User: How does this starting nanobody sit on its target, a nuclear transport factor 2 family protein from Acinetobacter?

Target: MKLQACLLTVGLIVATGAYADTAAQSTEKINFLKKVYADALNEDLMGVDVVKLHGSKELRALIGKRDAIADAHQGDMCEWVENTLIPGQDYDVKAHQIQYTALSNGRIQVRAKNFGQPFKIDFDVKCNAGTCKIADLFNPQSFKQSVTNIVRKGTC

Starting nanobody: EVQLVESGGGLVQPGGSLTLSCAASGFIFKYPPMAWYRQAPGKKRELVAAIYGRDRTDYMDSVKGRFTISRDNAKNSVYLQMNSLRAEDTAVYYCARNFPNTRFFSSWGQGTLVTVSS

Computed backbone of the complex, before any changes:
């Protein structure tokens, strides 16, 4: 009983704590997203799907199914084509002005301006053994759910 | 609103050359992904050449060594140099623009007709 109470106190610190990230875990996710946005703004990666590049295995597979729909409609513009990481058709985003905030639900909120217009995206980032991936993102709806819907409809 | 205007099409004999131009208007970031597509009568539109970033290029196999895509950012323009033209190159050629972080092209011009015949 005293040992179990001590373990519950230690367990609340370690085992039973609400799912708030530690400061170190939040910092790891933020540093990863800084790299994601550095890639999104990299002139040498224009035309690369940066969400897919940094996506979890599940997210990459789902994006691949969506992309197969576009490939089957070769030369057609699909209505669902968009910039995901920076909303709009062009970029005017200053990397040093991008703000990253750890949320209580374990997501990282990105806030920035594109051509002076604010945007906000929440990221579900999963890190394992020093490697991070994008599991989902929200603006405000789940990107993973949106792609799932596109795949189910099967239209461009 | 971004607009794309193709020019330079025309009638040319087999073995001849043409230069297509695409002038963009509106606000465009420094190195947008740009491409040339073509559509022959009764055929699906097909990618001919693409340029990404400063100078990373990709070509369909049948035009490699004959066609060259290039850009002039000072003029907000993209070009397609077409050499050693063949009858099968006859098509309407479209300039296309991509969103920065996707491989799919989102905007098209009106097209310029290239006819290769004797």
């Amino acid at each position: 009983m005293k040992l179990q109470a001590c373990l519950l106190t230690v367990g609340l610190i370690v085992a039973t704590g609400a799912y708030a990230d530690t400061a170190a875990q939040s910092t790891e996710k933020i540093n990863f997203l800084k790299k994601v946005y550095a890639d999104a703004l990299n002139e040498d990666l224009m035309g690369v799907d940066v969400v897919k590049l940094h996506g979890s295995k599940e997210l990459r597979a789902l994006i691949g199914k969506r992309d197969a729909i576009a490939d089957a409609h070769q030369g057609d513009m699909c209505e669902w084509v968009e910039n995901t990481l920076i909303p709009g058709q062009d970029y005017d985003v200053k990397a040093h002005q991008i703000q990253y905030t750890a949320l209580s639900n374990g997501r990282i909120q990105v806030r920035a301006k594109n051509f002076g217009q604010p945007f906000k995206i929440d990221f579900d980032v999963k890190c394992n053994a020093g490697t991070c991936k994008i599991a989902d993102l929200f603006n405000p709806q789940s990107f993973k759910q949106s792609v799932t819907n596109i795949v189910r409809k099967g239209t461009c | 609103e971004v607009q794309l205007v193709e020019s330079g099409g025309g009638l040319v004999q087999p073995g001849g050359s043409l230069t297509l131009s695409c002038a963009a208007s509106g606000f465009i970031f420094k190195y947008p992904p740009m491409a040339w597509y073509r559509q022959a009568p009764g055929k699906k539109r097909e990618l001919v050449a693409a340029i990404y970033g400063r100078d990373r290029t990709d070509y369909m196999d049948s035009v490699k060594g004959r066609f060259t895509i290039s850009r002039d950012n000072a003029k907000n323009s993209v070009y397609l140099q077409m050499n050693s033209l063949r009858a099968e190159d006859t098509a309407v050629y479209y300039c296309a623009r991509n969103f920065p972080n996707t491989r799919f092209f989102s905007s098209w011009g009106q097209g310029t007709l290239v006819t290769v015949s004797s």

Advisor: It covers an acidic surface made mostly of loops. With each chain numbered sequentially, the binder's CDR3 residues F99, P100 and N101 lie among target V81, N83, Q89 and Y91, while R103 and F104 reach the target helix carrying D67, A70 and D71. CDR1 and CDR2 meet the target loop from E43 to G47. All structures and outcomes here are a model's predictions, plausible but unconfirmed by measurement.

User: What happens with N98Q, R103Y and F104V?

Advisor: In the starting binder, N98 grazes target G47, R103 forms a salt bridge with target D71, and F104 rests against target D67, A70 and V81. The mutant is predicted to bind more weakly, so the starting design remains the current lead. No reliable pose emerges. Losing both a charge and a large ring beside the helix may be responsible.

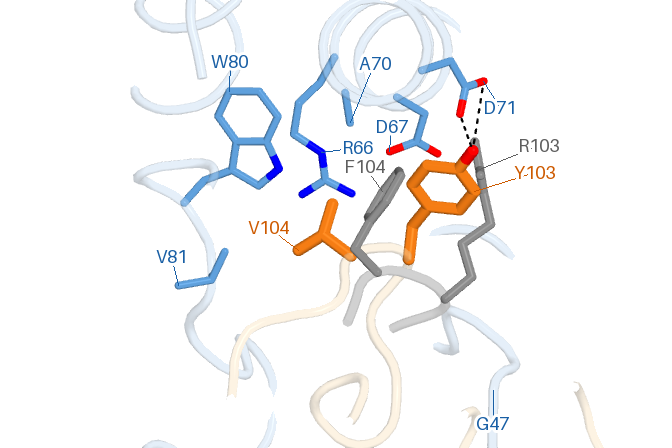
R103Y and F104V near target D67, A70, D71 and V81, with old side chains gray, new ones orange and target residues blue. The close-ups each come from a single predicted structure, whose polar contacts are dashed; the discussion ignores those that don't recur across predictions.

User: What about Y31R, P33A and F99Y?

Advisor: In CDR1, Y31 touches target E43 and P33 touches target M46 and G47. In CDR3, F99 lies against target V81, E82, N83 and Q89. This mutant is predicted to bind far more tightly and becomes the current lead, carrying all three mutations forward.

R31 forms salt bridges with target E43 and D44, A33 keeps target M46, and Y99 adds target M77 and G88. Binder N98 gains a hydrogen bond to the target's G47 backbone, though R97 loses its salt bridge with target D90. Arginine suits an acidic loop, and replacing proline may relax the backbone, but this mutant cannot separate their contributions.

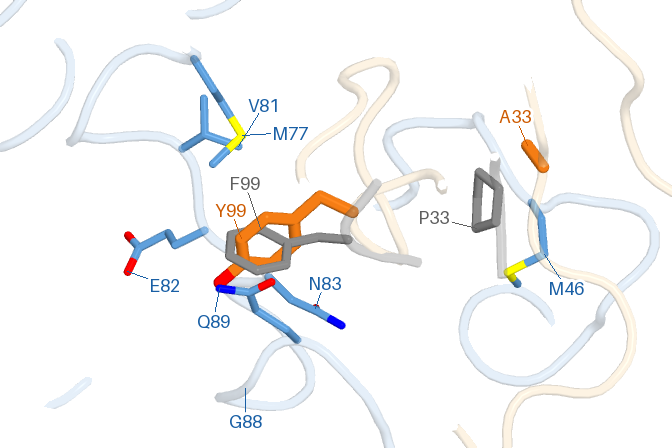
F99Y and P33A with target M46, M77, V81, G88 and Q89.

User: How do F29L, Y52W and T102F fare?

Advisor: F29 in CDR1 contacts target M46 and Y91, Y52 in CDR2 meets target G47, and T102 in CDR3 touches target V81. The combination is predicted to bind much more weakly than the current lead and is dropped. Its placement is uncertain, but the larger rings at 52 and 102 could crowd the interface.

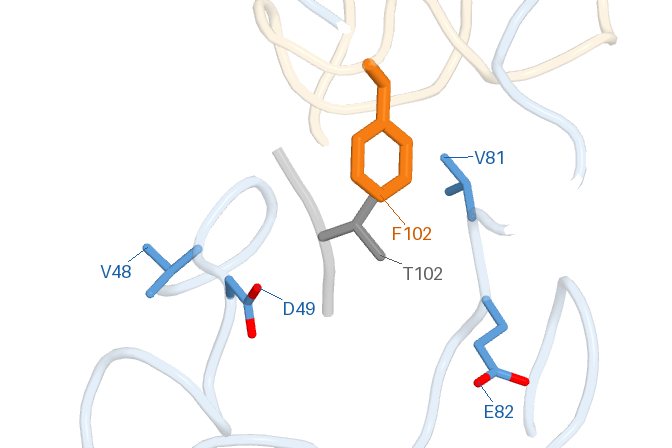
T102F, laid onto the earlier design's pose, near target V48, D49, V81 and E82.

User: And F104L alone?

Advisor: The binder's F104 ring sits against target D67, A70 and V81. With leucine, the nanobody is predicted to bind far more weakly, so phenylalanine stays. L104 keeps target A70 and V81 and reaches W80, but loses D67, while binder Y99 loses target M77 and G88. Hydrophobicity alone seems insufficient, and the flat ring may help seat the whole loop.

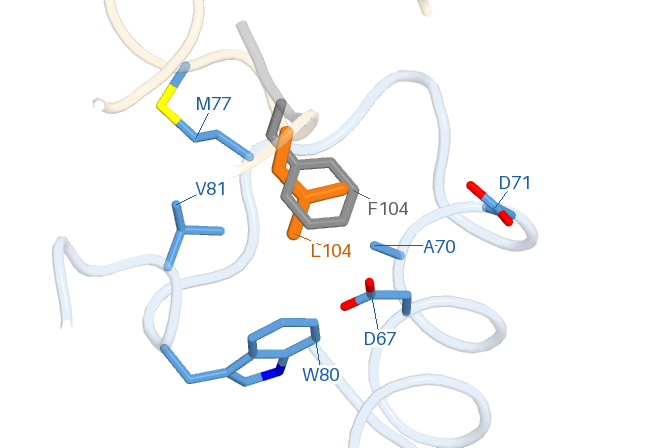
F104L among target D67, A70, W80 and V81.

User: What do R31N, R97N and Y99Q do?

Advisor: R31 pairs with target E43 and D44, R97 in CDR3 hydrogen-bonds to the target's Q89 backbone, and Y99 spreads across the target patch around V81. The mutant is predicted to bind much more weakly, and the current lead stands. N31 touches target E43 without salt bridges, N97 only brushes target Q89, and Q99 retains just target E82. Lost charge and lost aromatic surface probably both matter.

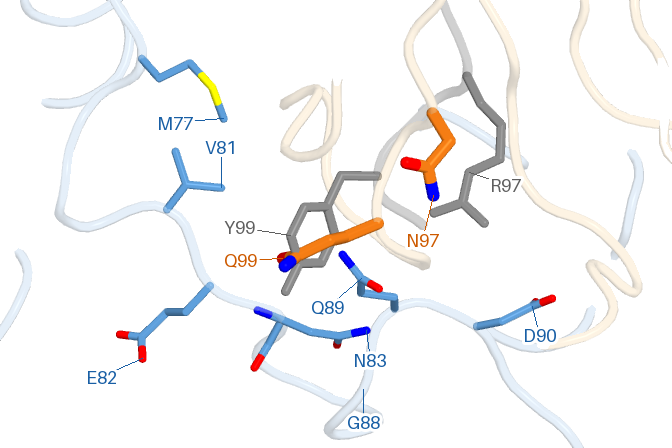
Y99Q and R97N with target V81, E82, Q89 and D90.

User: Suppose the mutations are K30N, N98L and T102M.

Advisor: K30 in CDR1 contacts target E43, partly through a backbone hydrogen bond. N98 bonds to the target's G47 backbone, and T102 touches target V81. Predicted binding is far weaker, so none is kept. The model finds no dependable arrangement. Leucine cannot make a side-chain hydrogen bond, and methionine may be too long for position 102.

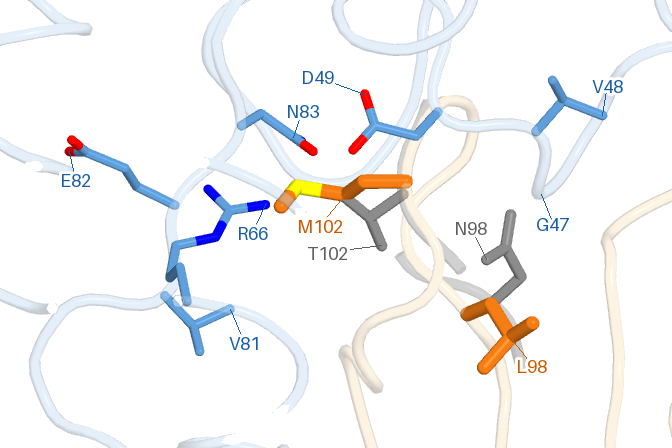
T102M and N98L near target G47, V48, D49 and V81.

User: What does T102H do by itself?

Advisor: It replaces the small CDR3 threonine beside target V81. This mutant is predicted to bind far more weakly, and T102 stays. There is no trustworthy pose to inspect, but limited room would fit both this result and those of the mutants carrying phenylalanine or methionine here.

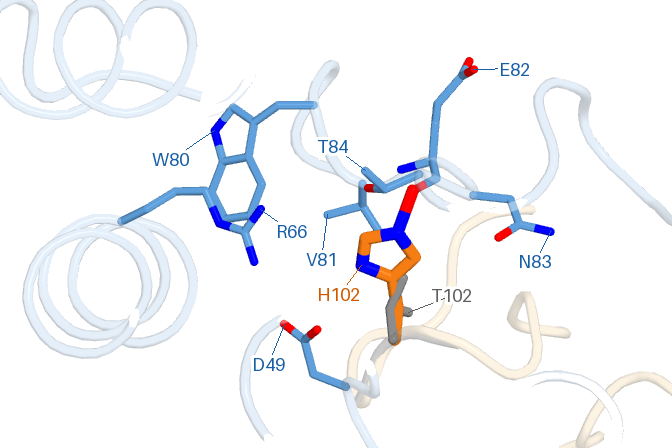
T102H near target D49, R66, V81 and N83.

User: How about R31Y, N101E and R103Y?

Advisor: R31 forms salt bridges with target E43 and D44, as R103 does with target D67 and D71. N101 touches target A40 and hydrogen-bonds to target N83. Together the mutations are predicted to weaken binding greatly, and they are discarded. The new contacts are unresolved, but removing two positive charges and adding a negative one probably suits this acidic surface poorly.

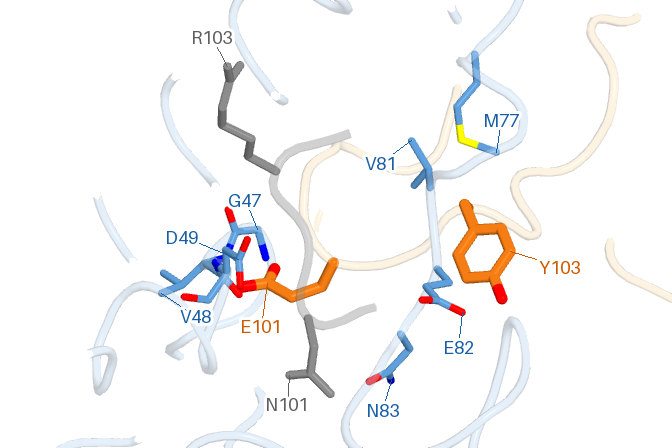
N101E and R103Y, overlaid on the earlier design's pose, with target D49, M77, V81 and N83.

User: What follows from F29S, R31Y and Y99F?

Advisor: F29 lies against target M46 and Y91, R31 pairs with target E43 and D44, and Y99 covers the target's V81 patch. The mutant is predicted to bind about as tightly as the current lead, which is retained. S29 hydrogen-bonds to target D90, Y31 contacts target E43 without salt bridges, and F99 loses only target G88. Binder R97 regains its salt bridge with target D90, so gains may offset losses.

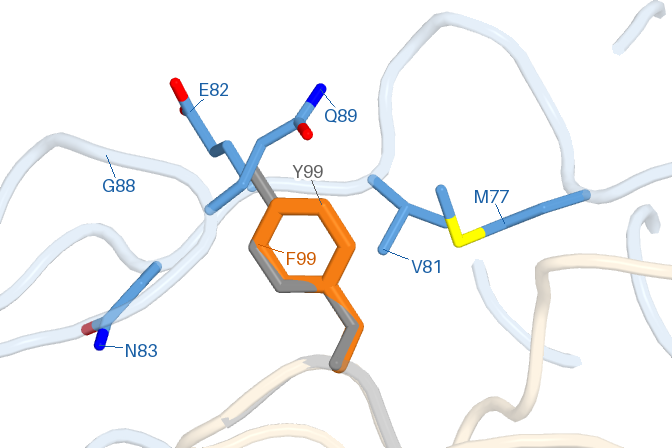
Y99F with target M77, V81, N83, G88 and Q89.

User: And Y99F on its own?

Advisor: This removes the hydroxyl from the ring touching target M77, V81, E82, N83, G88 and Q89. Predicted binding is essentially unchanged, and the current lead keeps Y99. F99 holds all those partners except G88. The ring seems to be what matters, which suggests the earlier gain owed more to the CDR1 mutations.

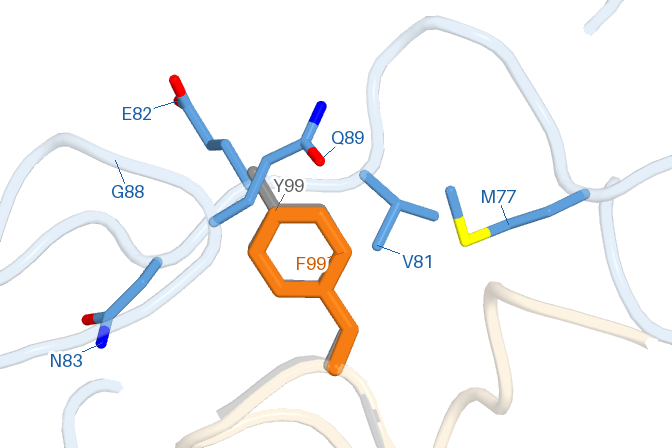
Y99F beside target M77, V81, E82 and G88.

User: What about F104V alone?

Advisor: F104 spans target D67 and A70 on the helix and V81 on a loop. The valine mutant is predicted to bind much more weakly and is set aside. It cannot be placed with confidence. Valine is probably too short to span that surface and, like leucine, lacks the aromatic face.

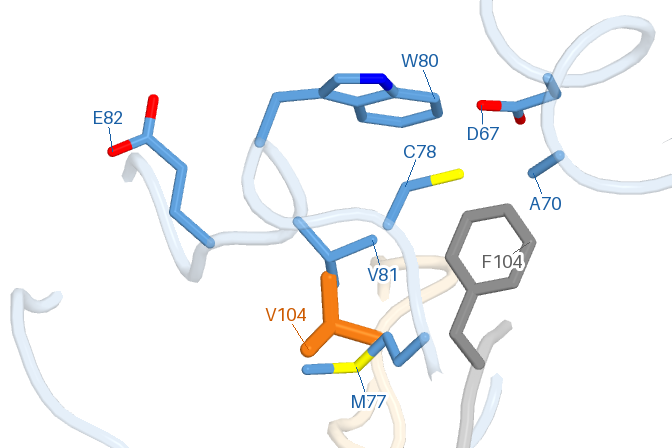
F104V, laid onto the earlier design's pose, near target D67, A70, M77 and V81.

User: How do I28R, A33L and R97Q turn out?

Advisor: I28 in CDR1 touches target F115 and bonds through its backbone to target D90. A33 meets target M46, and R97 bonds to the target's Q89 backbone. The prediction is far weaker binding, leaving the current lead in place. No clear pose explains why, though crowding at 33 or losing arginine at 97 could contribute.

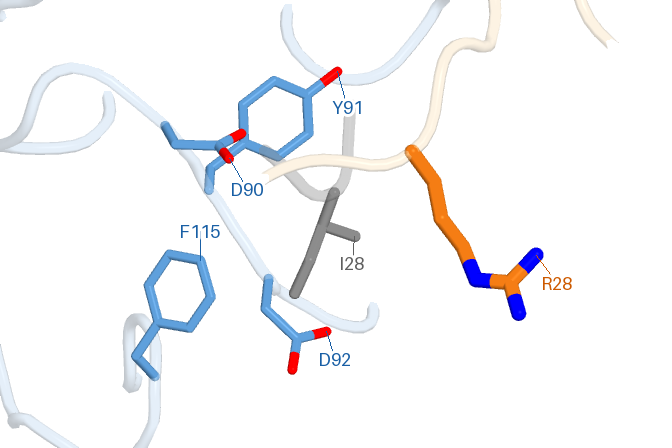
I28R, overlaid on the earlier design's pose, with target D90, Y91, D92 and F115.

User: What does R54Y change?

Advisor: R54 in CDR2 makes only glancing contact with target D44. The mutant is predicted to bind about equally well, and R54 is retained. Y54 rests against target D44, while binder K30 loses its packing with target E43. This peripheral position appears to accept either side chain.

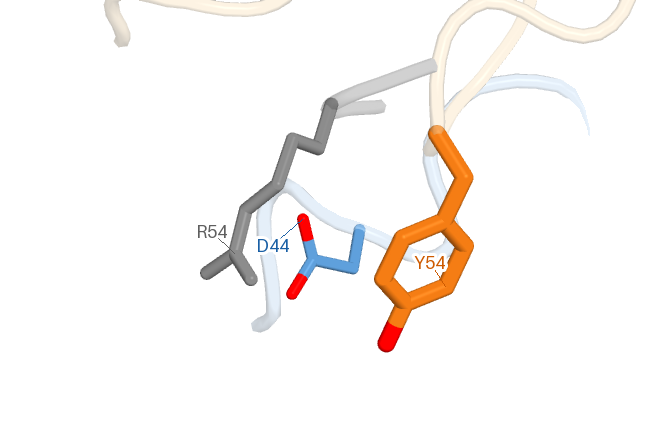
R54Y beside target D44.

User: And R97T?

Advisor: R97 reaches from the base of CDR3 to hydrogen-bond with the target's Q89 backbone. With threonine, the binder is predicted to bind far more weakly, so arginine stays. The pose is uncertain, but threonine presumably lacks the reach and charge useful near target Q89 and D90. That also fits the mutants containing asparagine or glutamine here.

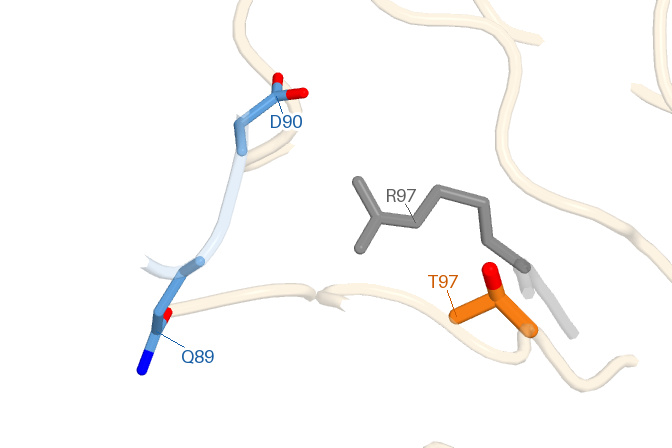
R97T with target Q89 and D90.

User: What happens with Y99F, N101R and S107D?

Advisor: Y99 covers the target's V81 patch, N101 nestles against target A40 and N83, and S107 in CDR3 skims target Q89. This mutant is predicted to bind much more weakly and is dropped. Its contacts cannot be assigned reliably. Since Y99F alone is neutral, suspicion falls on the bulk of R101 or the negative charge of D107.

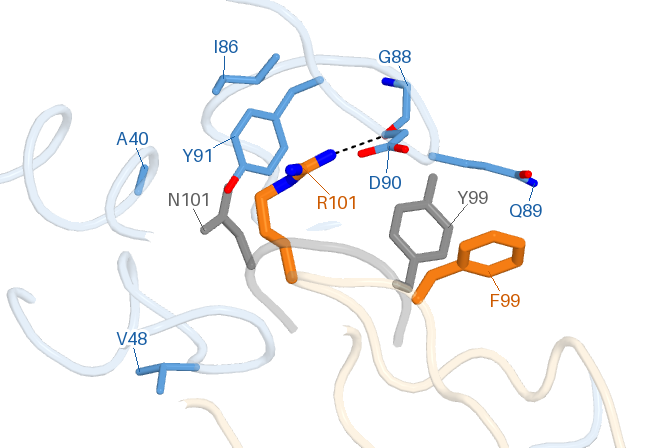
Y99F and N101R near target A40, V48, Q89 and Y91.

User: What about A33Y, P100L and R103H?

Advisor: A33 touches target M46. P100 lies against target Q89 and Y91 and bonds through its backbone to target N83, while R103 pairs with target D67 and D71. Binding is predicted to be far weaker, and the current lead is unchanged. The model settles on no convincing pose. Crowding at 33, a looser CDR3 and lost salt bridges are all possible causes.

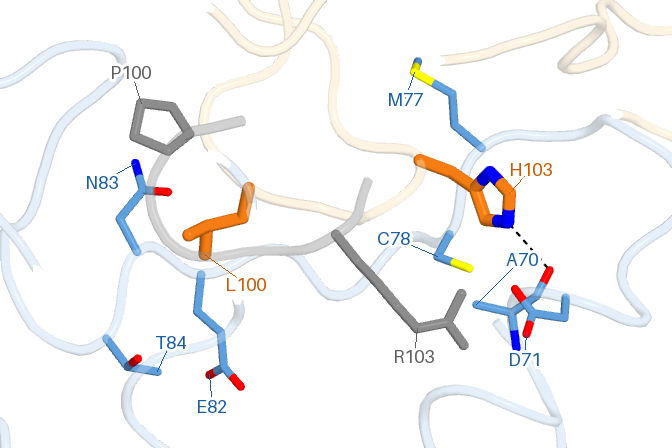
P100L and R103H with target A70, D71, M77 and N83.

User: How do K30R, R31Y and N98E fare?

Advisor: K30 contacts target E43, R31 pairs with target E43 and D44, and N98 bonds to the target's G47 backbone. The mutant is predicted to bind more weakly and is not kept. R30 shifts to target Y91, and Y31 touches target E43 without salt bridges. E98 keeps the backbone bond and adds target M46. Since R31Y is tolerated in another combination, the added negative charge may be the trouble, though it is not isolated.

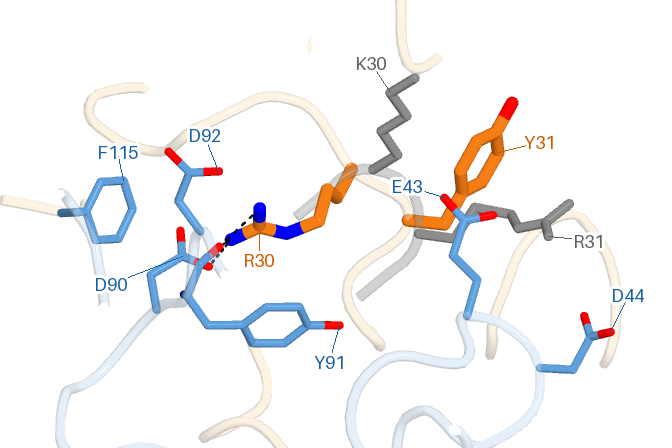
R31Y and K30R near target E43, D44, D90 and Y91.

User: What does P32Y do?

Advisor: P32 in CDR1 has only slight contact with target M46. The mutant is predicted to bind far more tightly and becomes the current lead. Y32 lies against target Y91 and hydrogen-bonds to both that residue's backbone and target D90. Binder R97 regains its salt bridge with target D90, while I28 loses its bond there. Tyrosine probably supplies packing and polar contacts beyond proline's reach, and a freer backbone may help.

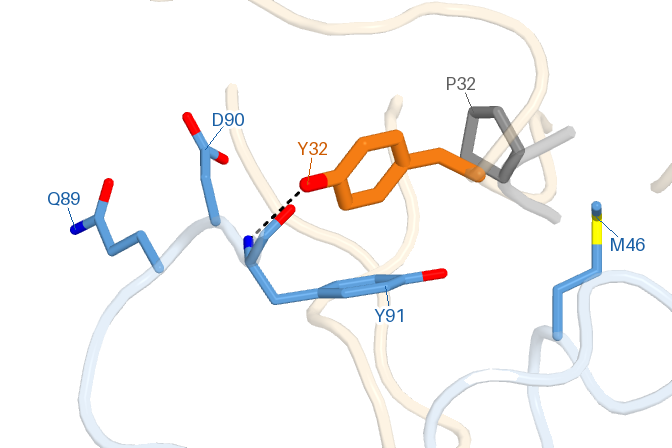
P32Y with target M46, Q89, D90 and Y91.

User: Which design comes out best overall?

Advisor: The nanobody carrying Y31R, P32Y, P33A and F99Y, which is predicted to bind far more tightly than the start and has a confidently modelled interface.

Final sequence: EVQLVESGGGLVQPGGSLTLSCAASGFIFKRYAMAWYRQAPGKKRELVAAIYGRDRTDYMDSVKGRFTISRDNAKNSVYLQMNSLRAEDTAVYYCARNYPNTRFFSSWGQGTLVTVSS

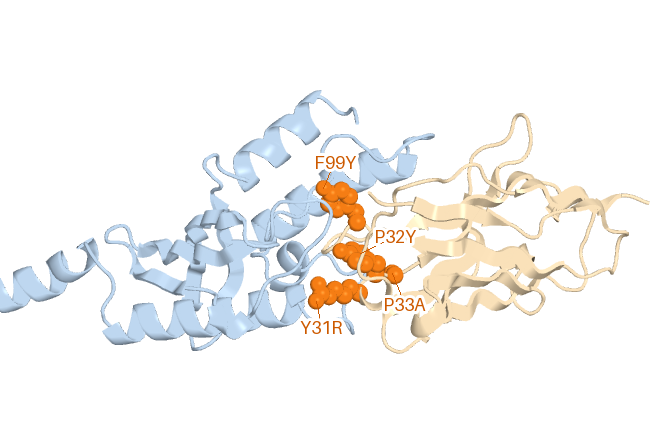
The whole final complex, with the target pale blue, the binder pale orange and side chains that differ from the start as orange spheres.

User: What does this target want from a binder?

Advisor: The predictions favor aromatic rings flanked by positive charges. Single mutations support tyrosine at binder position 32 against target D90 and Y91, arginine at 97 beside target Q89 and D90, a small threonine at 102 by target V81, and phenylalanine at 104 against the target helix. Position 99 accepts tyrosine or phenylalanine.

Combined mutations suggest, less firmly, keeping alanine at 33, the binder's N98, P100 and N101, and R103 opposite target D67 and D71. Basic residues at 30 and 31 suit the area around target E43, although 31 shows some tolerance, as does 54.

The predictions argue against smaller aliphatic residues at 104, shorter neutral ones at 97 and extra bulk at 102. More tentatively, they disfavor large side chains at 33 or 101 and new negative charges in CDR3, which faces an already acidic surface.